# Side-chain replacements in a minibinder against Cas2

A β-strand at a protein's surface poses two chemical problems for a binder. Its backbone needs hydrogen-bond partners in the correct register, and the surrounding mixture of nonpolar and charged side chains needs a surface that compensates for displaced water. Here the site belonged to the CRISPR-associated endoribonuclease Cas2 from Sulfolobaceae, and the binder was a 63-residue miniprotein. All structures and effects on binding were computed, and none was measured.

Target sequence: MYIEVAFDISSEKIRGKLRRYLRSMGLSMVNKSVYAGVGSYKTASLVSERAERIIEDNDNVYIVVIQDWEYSSINCTKDGCVKISERKLEVL

Starting binder sequence: MEEIKEIEIVKDENGKITIYAKVGDNEMEFIKSKGIVIVVVKSKDEDVPIKAVKFLIALILSL

Predicted starting complex, target first:
């Protein structure tokens, strides 16, 4: 399934911690505040738990789970192959 | 923007807020706790209704 993590975090140190964790989970940077890739509900749960432990009161983390696995496969269907990054959700 | 057909808002005793929504052919669940928002989209469609997702995120943040 497709996982997208967007974050609105003030501290550069906390952003760095979260970015490294997201990469360790197999997610790739889409932009400075968005990571995405293939994952599971466990991926989303682990990201949520990590983020909860490190974020501050005004920080937000958005975790989008799309159960339609075909998003990556469908990107190579009726119109040829389309980059997964072109189907990003514009969160924040 | 696809039509939001059904919406149910639940708040538990721990302050966790859940929005259940049906938008077009997508079933969606928005869960907020402690600055974390999880969005689960259960869909057969190739397109995610981004405008509806943004609206419902704004809604859950206001609660």
């Amino acid at each position: 399934m497709y996982i997208e993590v967007a974050f609105d975090i003030s501290s550069e140190k906390i952003r760095g911690k979260l970015r490294r964790y997201l990469r360790s989970m197999g997610l790739s940077m889409v932009n400075k505040s968005v990571y995405a890739g293939v994952g599971s509900y466990k991926t989303a749960s682990l990201v949520s738990e990590r983020a909860e432990r490190i974020i501050e009161d005004n920080d937000n983390v958005y975790i989008v789970v799309i159960q339609d696995w075909e998003y990556s496969s469908i990107n190579c269907t009726k119109d040829g192959c389309v980059k997964i990054s072109e189907r990003k959700l514009e969160v924040l | 923007m696809e039509e939001i057909k059904e919406i149910e808002i639940v708040k538990d005793e721990n302050g966790k807020i859940t929005i259940y929504a049906k938008v077009g052919d997508n079933e969606m669940e928005f869960i907020k706790s402690k600055g974390i928002v999880i969005v689960v989209v259960k869909s057969k469609d190739e397109d995610v209704p981004i405008k509806a997702v943004k609206f419902l995120i704004a809604l859950i943040l206001s609660l």

In the starting model, the binder's fourth strand and the loop before it paired with the backbone of target V61, I63, V65 and Q67. Binder I36 rested against a neighbouring target helix, while the binder's own helix met target Y62, L89 and E90. Every replacement below refers to the binder, and each mutant was compared with the parent sequence, meaning the best design up to that point.

## I38->H/V41->I

The mutant I38->H/V41->I was expected to be a weaker binder and was discarded. Both fourth-strand positions kept their partners, with residue 38 against target I63 and residue 41 against target I66. Polar histidine may have suited its aliphatic neighbour poorly, although the contacts themselves revealed no loss.

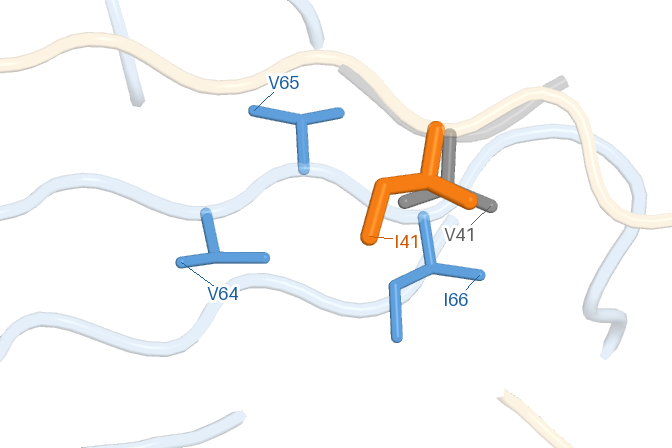
V41->I beside target V64, V65 and I66, with the old side chain in gray, the new one in orange and target residues in blue. In every panel, a dashed line is a polar contact in that particular model; the text goes by what most predictions agree on, which may be fewer bonds.

## I38->L/V41->I/V48->I

Together, I38->L/V41->I/V48->I were predicted to be advantageous, and all three entered the parent sequence. Loop residue V48 had only grazed target I66 and L89, whereas the larger I48 settled against target I66 and W69. Binder D47 also gained a salt bridge to target R87, and positions 38 and 41 kept their contacts. Fuller nonpolar packing was a plausible cause, but no replacement was isolated. Because V41->I appeared here too, histidine became the likelier liability in the preceding mutant.

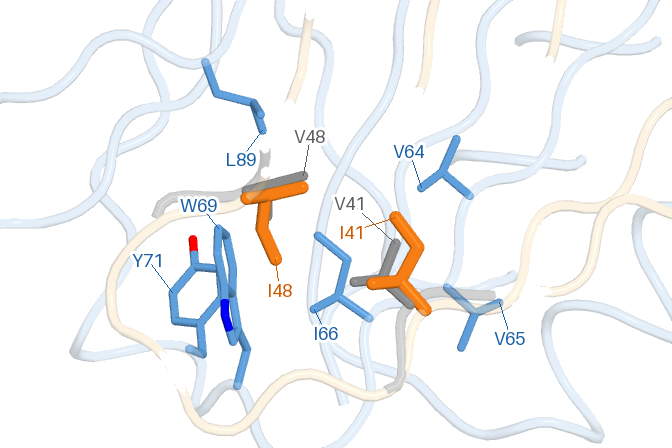
V41->I and V48->I among target V64, I66, W69, Y71 and L89.

## I36->S

I36->S was predicted to be severely damaging. At the start of the fourth strand, isoleucine had touched S48, A51, E52 and I55 on the target helix and V61 on the target strand. With serine, the binder could no longer be placed reliably. A small hydroxyl-bearing side chain presumably could not replace the hydrocarbon that had bridged helix and strand.

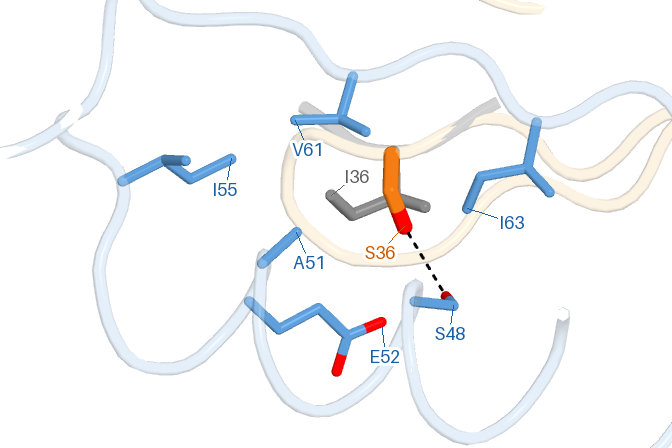
I36->S with target S48, A51, E52, I55, V61 and I63.

## I36->T/I41->Y

A much weaker binder was expected from I36->T/I41->Y. The two isoleucines had contacted the target helix and target I66, respectively, but the mutant gave no dependable model of the complex. Threonine kept the β-branch while adding polarity, and tyrosine added considerable bulk, so either could have disturbed the packing.

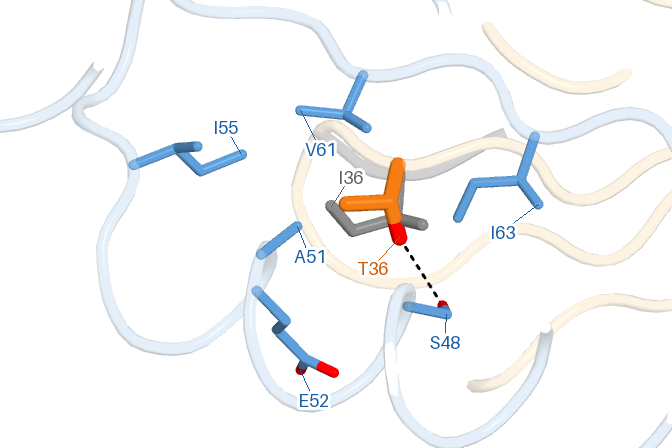
I36->T near target S48, A51, E52, I55 and V61.

## G35->K/I36->Y

The pair G35->K/I36->Y was predicted to be highly damaging. Loop residue G35 had made a backbone hydrogen bond to target V61, next to where binder I36 met the target helix. The mutant's position on the target was uncertain. Tyrosine may have been too large for the space, or lysine may have resisted a backbone conformation accessible to glycine.

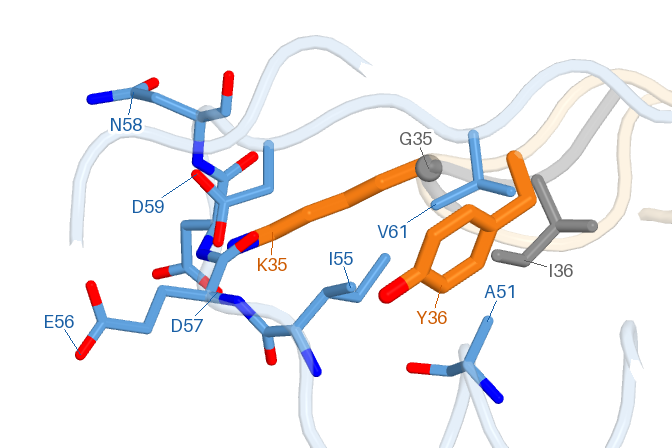
G35->K/I36->Y laid onto the parent's pose, near target A51, I55, E56, D57, D59 and V61.

## G35->L/D45->E

With G35->L/D45->E, the design was expected to be a far weaker binder. In the parent, G35 had bonded to target V61, while D45, in the loop beyond the fourth strand, had scarcely reached target W69. No trustworthy arrangement emerged for the mutant. The closer involvement of glycine made its loss the more likely cause, although the two effects were not separated.

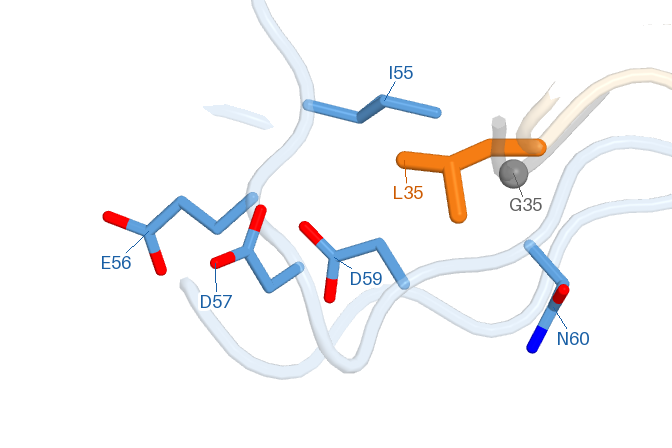
G35->L beside target I55, E56, D57, D59 and N60.

## K32->R/G35->N/E46->K

The combination K32->R/G35->N/E46->K was predicted to be damaging. N35 retained the bond to target V61, added hydrogen bonds to the backbone of target D57 and D59, and touched target N60. Loop residue 46 exchanged a glancing contact with target W69 for a backbone hydrogen bond to target R87. Residue 32, on the third strand, had no lasting target contact in either form. These gains did not explain the outcome, though loop strain or a lysine close to arginine might have offset them.

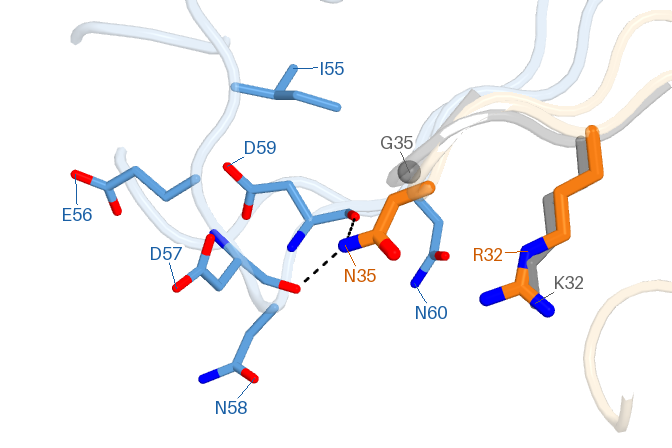
G35->N and K32->R with the target segment from I55 to N60.

## S33->R/L61->M

S33->R/L61->M was expected to give a stronger binder, and both replacements were carried forward. On the third strand, serine had made no persistent contact, whereas arginine formed a hydrogen bond to target S48 and a salt bridge to target E52. In the binder helix, methionine lay against target Y62 as leucine had. Meanwhile, binder I36 lost contact with target V61, and binder D47 lost its salt bridge to target R87. The long, cationic arginine seemed suited to the acidic spot on the target helix, but methionine could also have contributed.

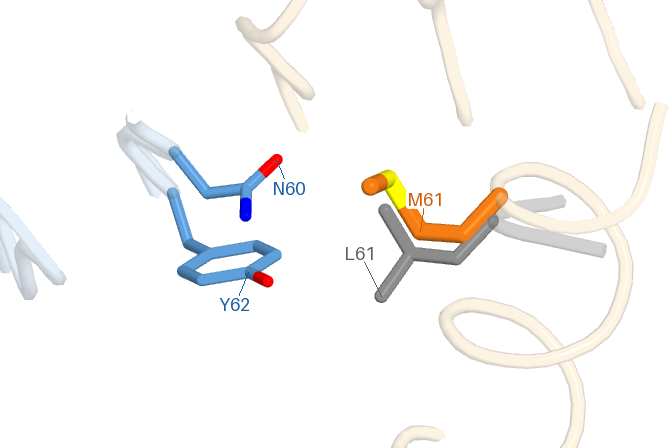
L61->M beside target N60 and Y62.

## V37->L/V39->M/E46->D

A weaker binder was expected from V37->L/V39->M/E46->D. Strand residues 37 and 39 kept their backbone pairing and their respective contacts with target Y62 and V64, while residue 46 lost its marginal contacts with target W69 and S72. Binder I36 regained target V61, but binder I57 parted from target Y62. The longer side chains may have crowded the binder helix or supported the strand less well than β-branched valine.

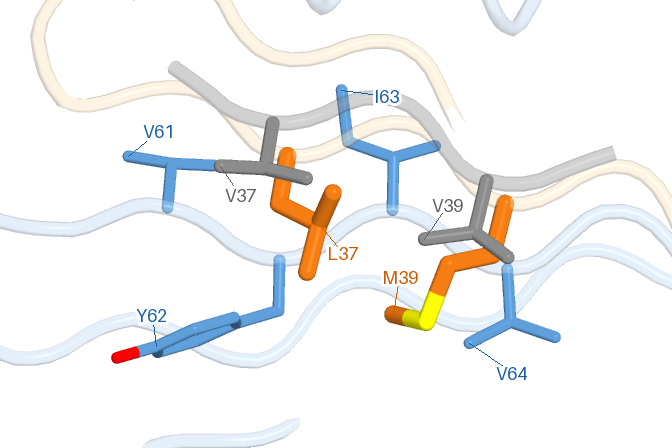
V37->L and V39->M opposite target V61, Y62, I63 and V64.

## L38->Q/I41->N

The replacements L38->Q/I41->N were predicted to be strongly damaging. The original strand residues had covered target I63 and I66, and with amides in their place the binding mode became uncertain. Amides are costly to dehydrate against hydrocarbon that offers no hydrogen bonds in return, which may have mattered at either position.

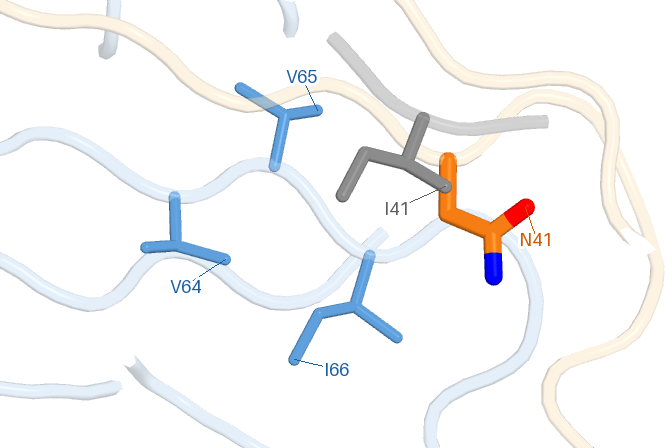
I41->N opposite target V64, V65 and I66.

## G35->N/L38->K

For G35->N/L38->K, the predicted effect was damaging. N35 again reached the backbone of target D57 and D59, and K38 still lay against target I63. Binder I36 recovered target V61, while binder R33 lost its hydrogen bond to target S48. Lysine's methylene groups could partly imitate leucine, but its charge near a nonpolar surface, or the loss of glycine, probably carried a cost.

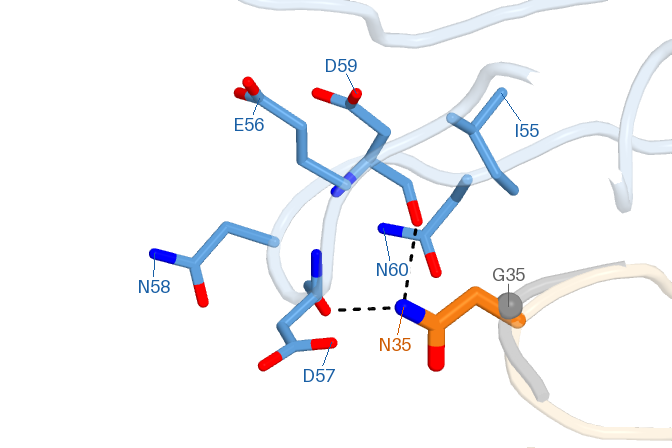
G35->N alongside target I55, E56, D57, N58, D59 and N60.

## R33->L/I41->S

The mutant R33->L/I41->S was expected to be a much weaker binder. Leucine gave up arginine's interactions with target S48 and E52 and found no stable substitute. Serine kept the backbone bonds to target V65 and Q67 but no longer covered target I66, although elsewhere binder I36 regained target V61. Strand pairing thus appeared unable to compensate for side-chain losses at these two sites.

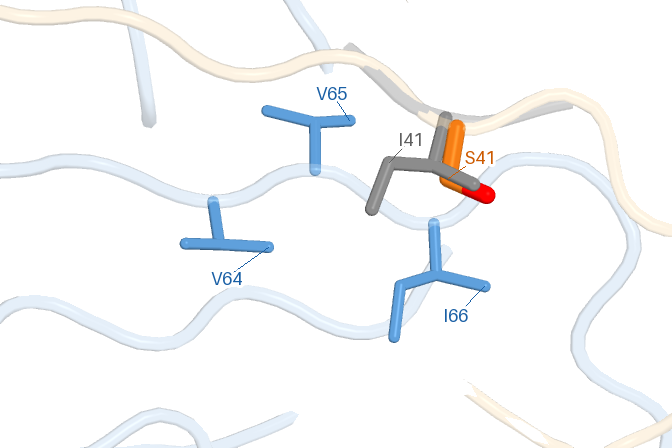
I41->S next to target V64, V65 and I66.

## I41->F/K54->R

I41->F/K54->R was predicted to be very damaging. Phenylalanine preserved the backbone bonds and touched target V64 as well as I66, but binder I48 lost its own contact with target I66. Helix residue 54, previously resting on target L92, now hydrogen-bonded to that residue's backbone and touched target G80. The ring may have displaced binder I48, although an effect of arginine could not be excluded.

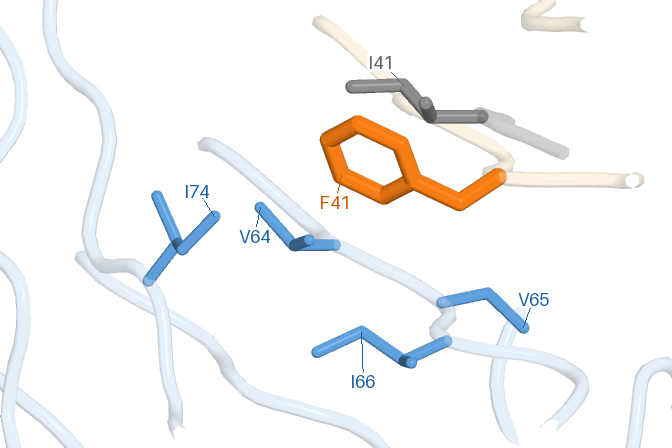
I41->F among target V64, V65, I66 and I74.

## I36->K

On its own, I36->K was expected to produce a far weaker binder. Isoleucine had nestled against target S48, A51, E52 and I55, whereas the lysine mutant had no reliable placement. Despite the nearby glutamate, a long, charged side chain apparently did not suit this space. Like the serine result, this suggested a need for nonpolar packing.

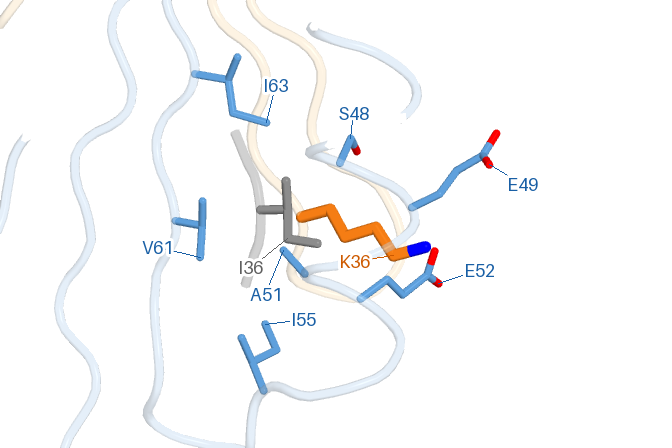
I36->K laid onto the parent's pose, among target S48, E49, A51, E52, I55 and V61.

## G35->N/K54->F

Combining G35->N/K54->F was predicted to be damaging. N35 kept the bond to target V61 and added contacts with target D57, D59 and N60, and binder S43 gained a backbone hydrogen bond to target D68. In the binder helix, F54 lost the contact that lysine had made with target L92. Either replacement could have been responsible, and once more the extra hydrogen bonds came with no net predicted benefit.

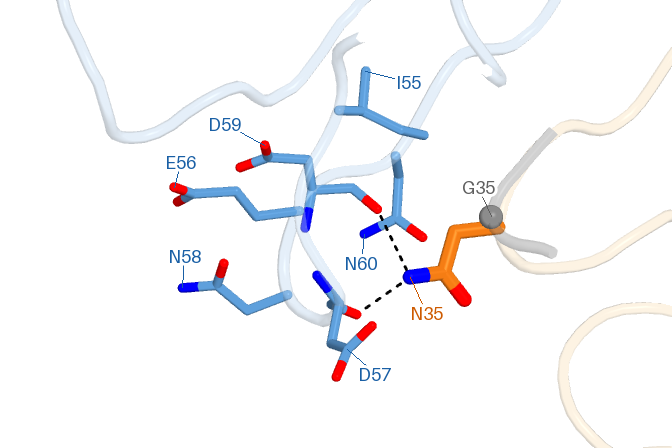
G35->N near target I55, D57, D59 and N60.

## M61->P

The design carrying M61->P was expected to be a weaker binder. Methionine had reached target Y62 from near the end of the binder helix, while proline made no consistent target contact. Proline has little reach and lacks the amide hydrogen used in helical bonding, so both lost packing and local distortion were plausible causes.

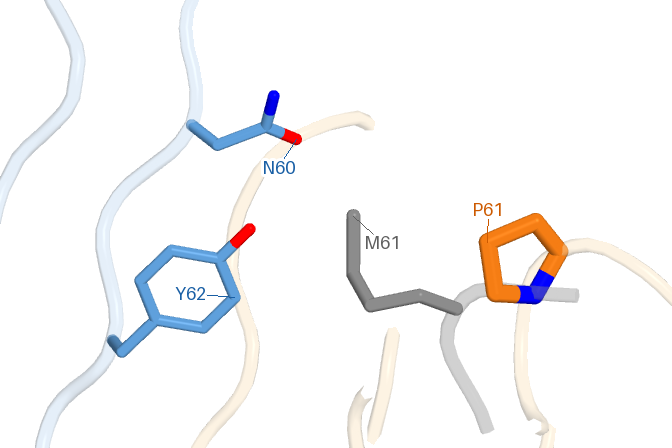
M61->P next to target N60 and Y62.

## I36->V

I36->V was predicted to be advantageous and was retained. Although one carbon smaller, valine kept the contacts with target S48, A51, E52 and I55 and restored the one with target V61. Binder R33 lost its hydrogen bond to target S48 but settled against target E52, and binder S43 gained a backbone hydrogen bond to target D68. A more compact residue that remained nonpolar and β-branched may have let the strand sit more closely.

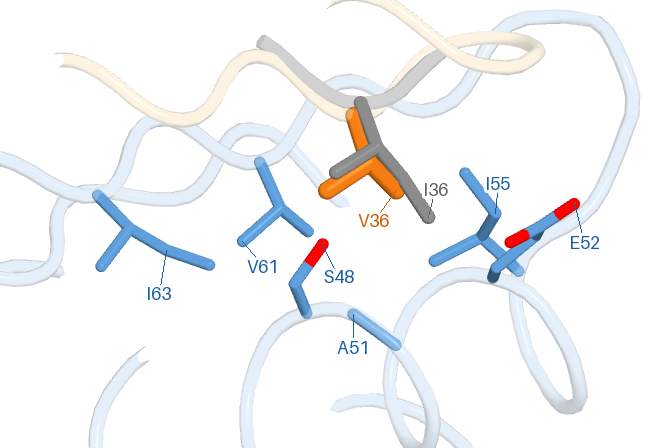
I36->V among target S48, A51, E52, I55, V61 and I63.

## The combined replacements and the preferences of the site

The best design carried S33->R/I36->V/I38->L/V41->I/V48->I/L61->M and was expected to be a much stronger binder than the starting design, with a confidently modelled interface.

Final binder sequence: MEEIKEIEIVKDENGKITIYAKVGDNEMEFIKRKGVVLVVIKSKDEDIPIKAVKFLIALIMSL

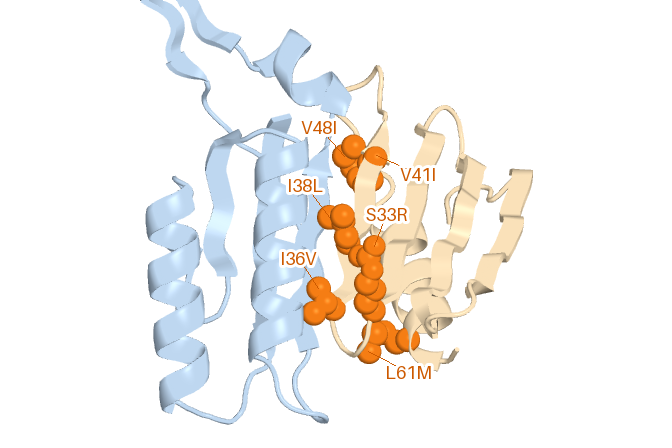
The whole final complex, with the target in pale blue, the binder in pale orange and the side chains that differ from the start as orange spheres.

The predictions favored a binder whose residues 35, 37, 39 and 41 paired with the target backbone from V61 to Q67, supported by modestly sized aliphatic side chains. The clearest preference was at binder position 36, between the target helix and strand, where valine surpassed isoleucine and serine or lysine was strongly disfavored. Evidence from combined replacements supported glycine at binder position 35, valine at 37 and 39, leucine at 38, and isoleucine at 41 and 48. Around this core, the favored binder placed arginine 33 beside target E52 and methionine 61 against target Y62.

The predictions argued against proline at binder position 61 and, less directly, against polar or charged residues at 38, polar residues at 41, aromatic rings at 36 or 41, and giving up glycine 35, even in exchange for additional hydrogen bonds.